# Side-chain chemistry at a loop-rich site on a CinA family protein

A surface that mixes acidic, basic and nonpolar side chains, largely on loops, poses an awkward problem: a binder must cover the greasy parts without stranding the charges beside them. The CinA family protein from *Rothia* presents such a site, approached here by a 77-residue minibinder. All structures are modelled, and every verdict on binding is a prediction drawn from the modelled interface, not a measurement.

Target sequence, possibly a single domain: MREAEEDLGRVQILEELARQVIELARERELRLATAESLTGGMVGNYLCTVPGASAVYQGGVISYSNAVKEQVLGVDGALLAHQGSVDPMVAEQMASGVARVCGAELAISTTGVAGPNSHDGKPVGRVYLGLTDFSGSKNIEKNYEGTRSYIRFQSTREALNILVESLVKI

Starting binder: SREREALRRQLVGAVRRYFRERGRPRSEAEIERLARALADRAFEQNPRMLRVYRRAVRRGPAMLNRILAHYVAGALD

Folding the sequences together gives this model.
């Protein structure tokens, strides 16, 4: 009962943020793309729940392996070899790469440690988000607590929130 | 090109506004130099900006002004 209520609450939060992203992007005629690692497609999934999303959402890449990050998104191979996948510049290059591959003007990326074990020398809950738009690229570091499921939820929520915040400024 | 020169002229206004709004005045020569550099960068290195710019030109001045302000802020912040 309580777990189902928490899950419903999470879904409602993500759907509302996704609705705002799509509405704002449509109004501005800006095309969107997503590059996801730890979130496993959740960001793209919620964007796709919005009626009319196809007018702006171009698609995404679930770059779950370093090979996909490098080969599909063009993330620098030496960077991946030296820093691993949980890195601010990797997140930034993931966002830039998916914007290019998908033909978007605005893109968000997620890479991080959902747990239960640490990864790439980073603690559970360390998440980097990349943001690329037509003015440039940047990265954001977050440190979350909770279960694997909750860290993935928080990362998805933040990705959608960053898109909303970026779009309202345009 | 005509398009690059048009963008440069439009960026002069956007760059001037950027500095005025932040209380950091610049000479007209500096503003023009920055506008030229930003226009050149868009055409030489930033196809995403060019796509958005061209779309904004078709939509009209309000959209264009927002796009240029965002581009300038991203470059100068």
């Amino acid at each position: 009962m309580r777990e189902a209520e928490e899950d419903l609450g999470r879904v409602q939060i993500l759907e509302e943020l996704a609705r705002q992203v799509i509405e704002l992007a449509r109004e501005r005629e800006l095309r969107l793309a997503t590059a996801e690692s730890l979130t496993g497609g959740m960001v793209g999934n919620y964007l796709c729940t919005v009626p009319g999303a196809s007018a702006v959402y171009q698609g995404g890449v679930i770059s779950y392996s370093n090979a996909v990050k490098e080969q599909v998104l063009g993330v620098d191979g030496a960077l991946l070899a030296h820093q691993g996948s949980v890195d601010p510049m990797v997140a930034e290059q993931m966002a830039s790469g998916v914007a290019r591959v998908c033909g978007a003007e605005l893109a968000i990326s997620t890479t991080g440690v959902a747990g239960p074990n640490s990864h790439d020398g980073k603690p559970v809950g360390r998440v980097y988000l990349g943001l690329t738009d037509f003015s440039g690229s940047k990265n954001i570091e977050k440190n979350y607590e909770g279960t694997r499921s909750y860290i993935r939820f928080q990362s998805t929520r933040e990705a959608l929130n960053i898109l909303v915040e970026s779009l309202v400024k345009i | 090109s005509r398009e690059r020169e048009a963008l440069r002229r439009q960026l002069v206004g956007a760059v001037r506004r950027y500095f005025r709004e932040r209380g950091r005045p610049r000479s007209e020569a500096e503003i023009e130099r920055l506008a030229r550099a930003l226009a050149d960068r868009a055409f030489e290195q930033n196809p995403r900006m060019l796509r958005v710019y061209r779309r904004a030109v078709r939509r009209g001045p309000a959209m264009l002004n927002r796009i240029l302000a965002h581009y300038v802020a991203g470059a100068l912040d």

Each mutant carries one binder substitution and is compared with the running best, initially the starting design.

## 1. G74→N

G74→N ranks worse and is dropped. The glycine, in helix 4, only grazes target S135, whereas asparagine rests against it and forms a hydrogen bond. The added contact does not explain the decline.

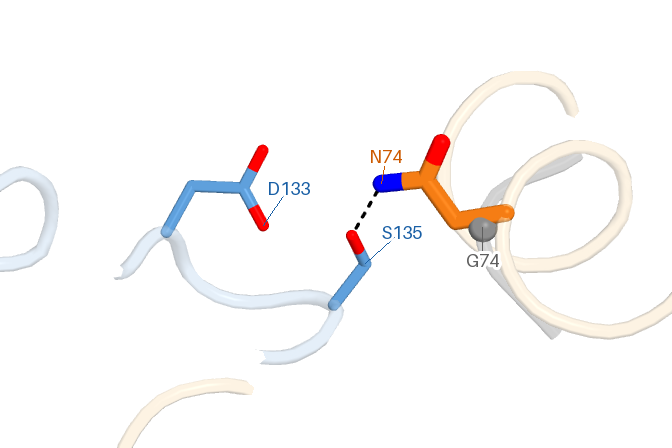
G74→N near target D133 and S135, with the old side chain gray, the new one orange and target residues blue. Dashes in these pictures mark polar contacts in a single prediction; the text counts only contacts that most of the models share.

## 2. R55→Y

With R55→Y, the design is expected to be a much weaker binder. This helix 3 arginine forms a salt bridge with target E105 and hydrogen-bonds to the backbone of target E29. Tyrosine merely lies against E29, and binder R59, M63 and H70 also lose packing. A neutral ring seems a poor partner for this acidic pair.

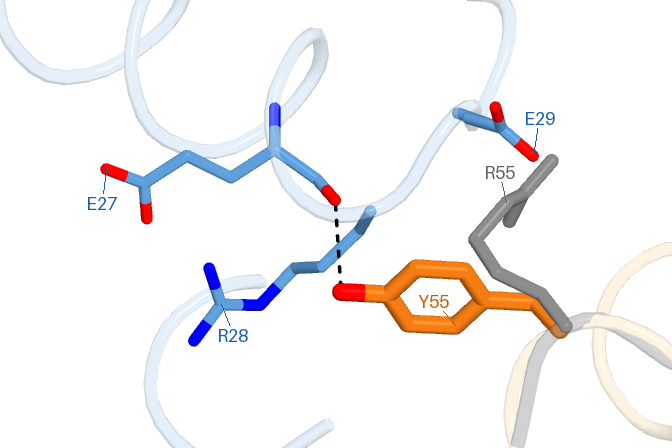
R55→Y with target E27, R28 and E29, the old binder superimposed on the new pose.

## 3. R66→D

The R66→D mutant ranks far worse. Arginine reaches from helix 4 to target I170, but aspartate finds no lasting partner, and binder R55 loses its salt bridge. A negative charge may be unwelcome near the end of the target chain.

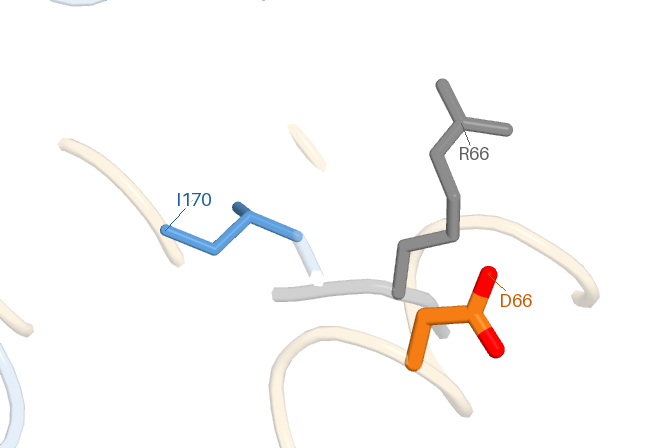
R66→D beside target I170.

## 4. M49→G

M49→G is expected to give a much weaker binder. Methionine in helix 3 covers the ring of target F134, which glycine hardly reaches. Binder R48 also leaves that ring, and the R55 salt bridge disappears. Lost nonpolar cover and a more flexible helix are both plausible causes.

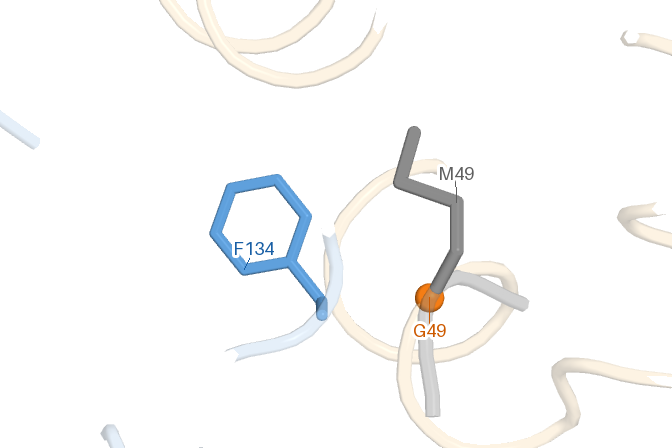
M49→G beside target F134.

## 5. R48→T

R48→T leaves the ranking essentially unchanged and is not kept. The arginine, in helix 3, lies against target A99, E105 and F134. Threonine retains the last two, suggesting that neither the long reach nor the charge is needed.

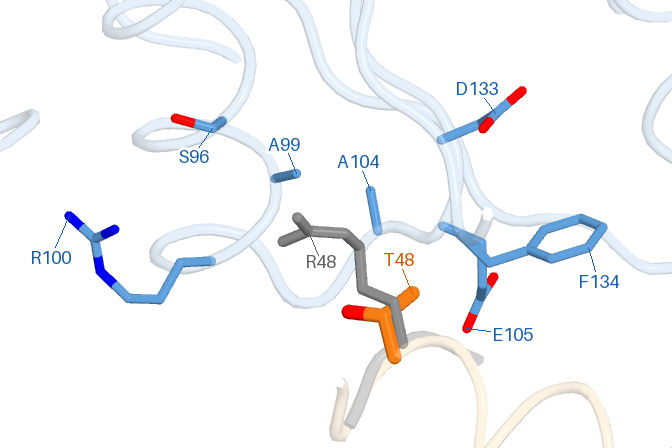
R48→T among target residues including A99, E105 and F134.

## 6. R48→A

R48→A ranks better and becomes the running best. Alanine still meets target E105 and F134, although it gives up A99, and binder R59, M63 and H70 lose some packing. Threonine touches the same pair without benefit, so alanine's smaller size or stronger helix preference may be responsible.

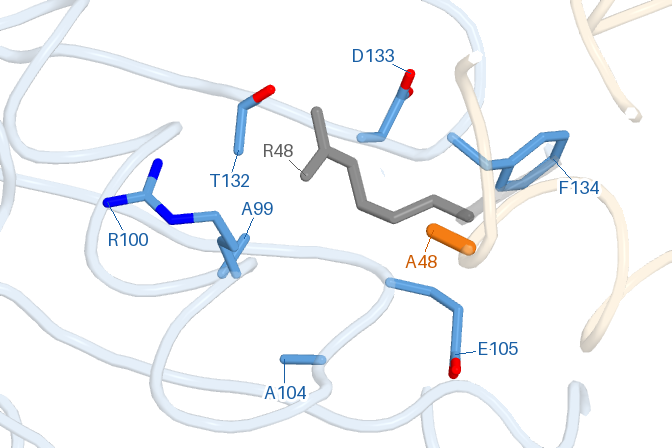
R48→A among target residues including A99, E105 and F134.

## 7. M63→R

Adding M63→R yields what is expected to be a stronger binder, and the running best now carries both substitutions. Methionine in helix 4 only brushes target E27. Arginine lies along target R28 and hydrogen-bonds to the backbones of R28 and I170, plausibly because its long side chain delivers several donors to exposed oxygens. Binder R59 and R66 also gain hydrogen bonds, to the backbones of target E27 and V168 respectively.

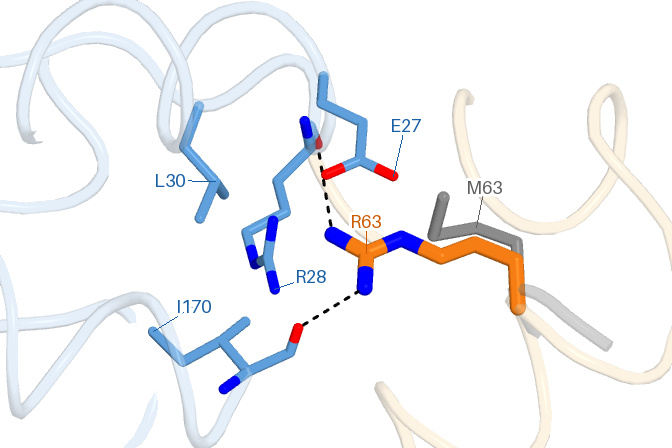
M63→R with target E27, R28, L30 and I170.

## 8. R66→Q

The R66→Q mutant ranks about level, so arginine stays. Glutamine gives up packing on target I170 and hydrogen bonds to the V168 and I170 backbones, but also removes a positive charge near target R28. These effects may cancel. Aspartate's penalty could thus reflect its charge or poor helix preference more than lost contact, though it was tested in an earlier background.

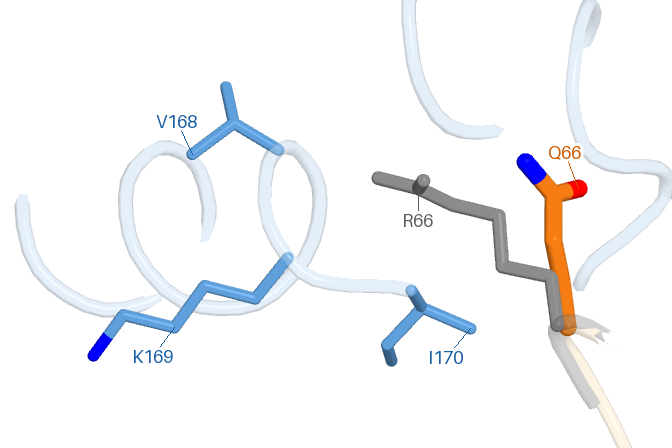
R66→Q with target V168, K169 and I170.

## 9. A48→R

The reversion A48→R ranks worse. Arginine gains a hydrogen bond to the backbone of target A104 but lacks alanine's contact with target F134. Binder R51 and R55 lose their bonds to the backbones of target G103 and E29, so the bulkier residue appears to unsettle its neighbours. Alanine is retained.

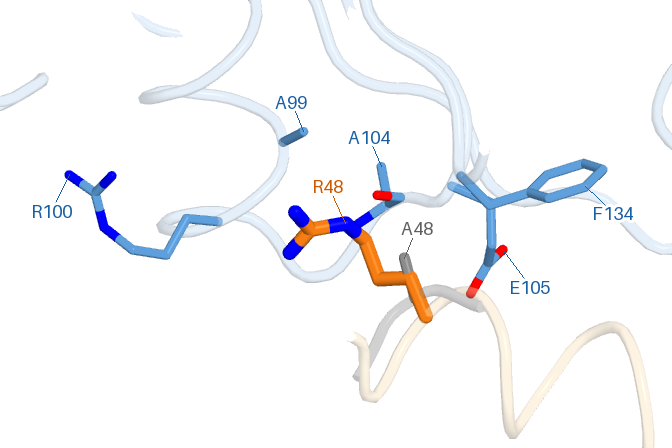
A48→R with target A99, R100, A104, E105 and F134.

## 10. V52→W

A much weaker binder is expected from V52→W. Valine in helix 3 nestles among target L30, E105 and F134. Tryptophan touches all three and adds I170, yet binder A48 parts from target E105 and binder R51 from target G103. The large ring probably props the helix out of position.

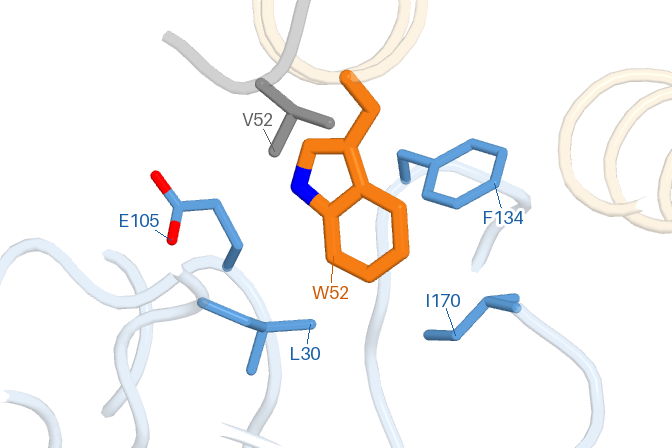
V52→W with target L30, E105, F134 and I170.

## 11. R55→F

R55→F ranks worse and is discarded. Like tyrosine, phenylalanine rests on target E29 but forfeits the backbone hydrogen bond and the salt bridge to target E105. Both results suggest that arginine's polar interactions outweigh any repulsion from nearby target R31.

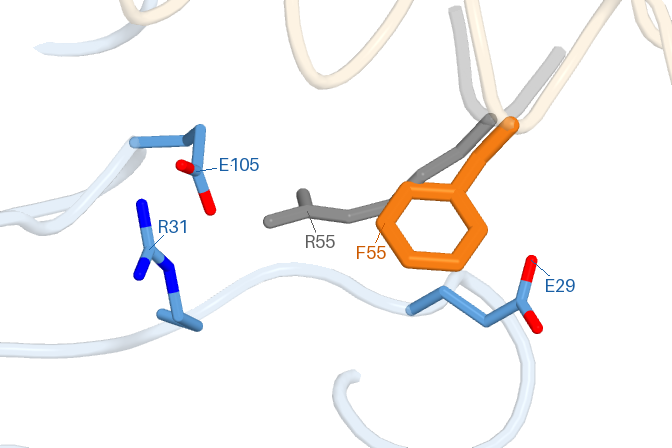
R55→F with target E29, R31 and E105.

## 12. Y71→F

Y71→F makes no appreciable difference to the ranking, and tyrosine stays. Either ring, projecting from helix 4, lies against target S135, and phenylalanine also reaches target F134. The hydroxyl appears dispensable.

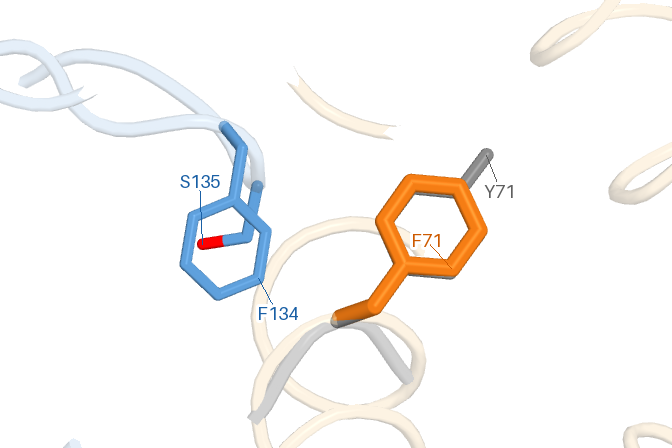
Y71→F with target F134 and S135.

## 13. R63→A

The R63→A mutant is expected to be a far weaker binder and is set aside. Alanine keeps no stable hold on the target, losing arginine's hydrogen bonds to the R28 and I170 backbones, while binder V52 slips off target L30. Together with the methionine result, this suggests that both reach and hydrogen-bond donors count here.

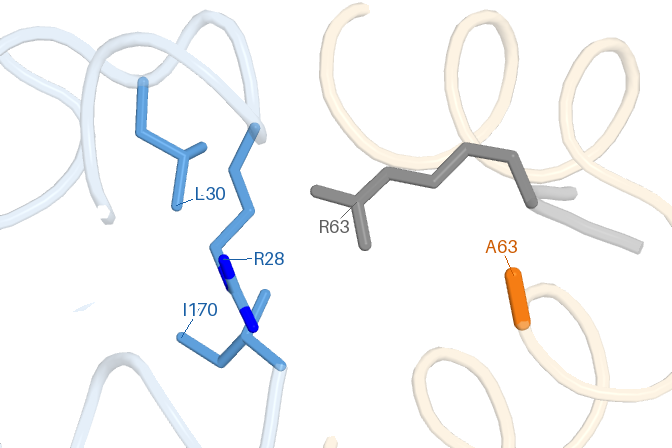
R63→A with target R28, L30 and I170.

## 14. N46→E

With N46→E the ranking holds roughly steady, and the substitution is not adopted. The loop asparagine hydrogen-bonds to the backbone of target F134, whereas glutamate makes no persistent contact. That bond seems to contribute little, or is offset as binder Y71 replaces A48 against F134.

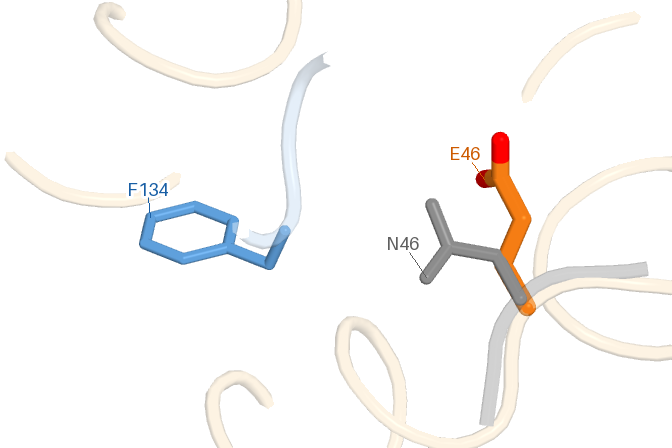
N46→E beside target F134.

## 15. Q45→E

Q45→E ranks about the same, leaving the running best in place. Neither side chain at this helix 2 position engages the target consistently, which probably explains why the added charge is tolerated.

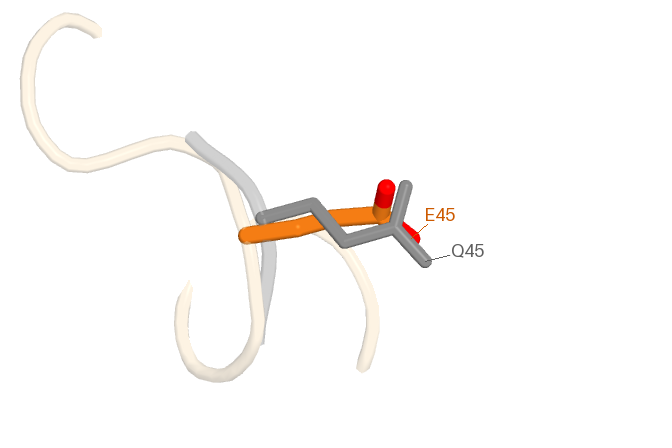
Q45→E, with no target residue close enough to be drawn.

## The final design and what the target asks for

The best design overall is mutant 7, R48→A + M63→R. It ranks far better than the start, and its interface is predicted with confidence.

Final binder: SREREALRRQLVGAVRRYFRERGRPRSEAEIERLARALADRAFEQNPAMLRVYRRAVRRGPARLNRILAHYVAGALD

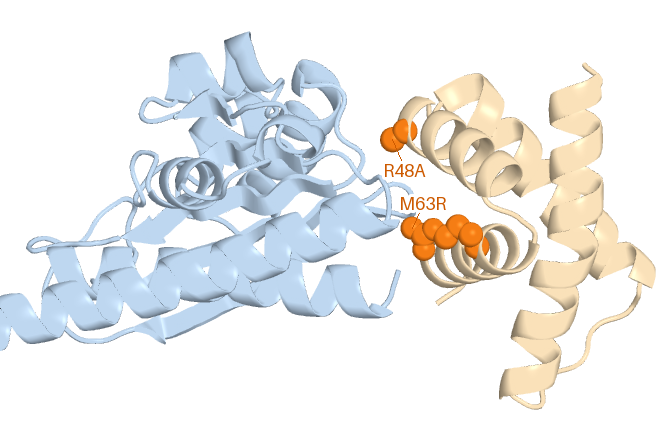
The final complex, with the target pale blue, the binder pale orange and side chains that differ from the start as orange spheres.

The predictions favor a compact nonpolar centre around target F134, with a small alanine at binder position 48, methionine's cover at 49 and a modest valine at 52. Binder I67 and H70 also contact that ring, though neither was varied.

Around this centre, they favor long hydrogen-bond donors: binder R55 for target E105 and the E29 backbone, and binder R63 for the backbones of target R28 and I170. Binder R51 and R59 add salt bridges whose importance is untested.

Glutamate at binder position 45 or 46, glutamine at 66 and phenylalanine at 71 appear tolerated. The predictions argue against arginine at 48, glycine at 49, tryptophan at 52, aromatic rings at 55, alanine at 63, aspartate at 66 and asparagine at 74. On this surface, a new contact is no guarantee of stronger predicted binding, especially when neighbouring residues lose theirs.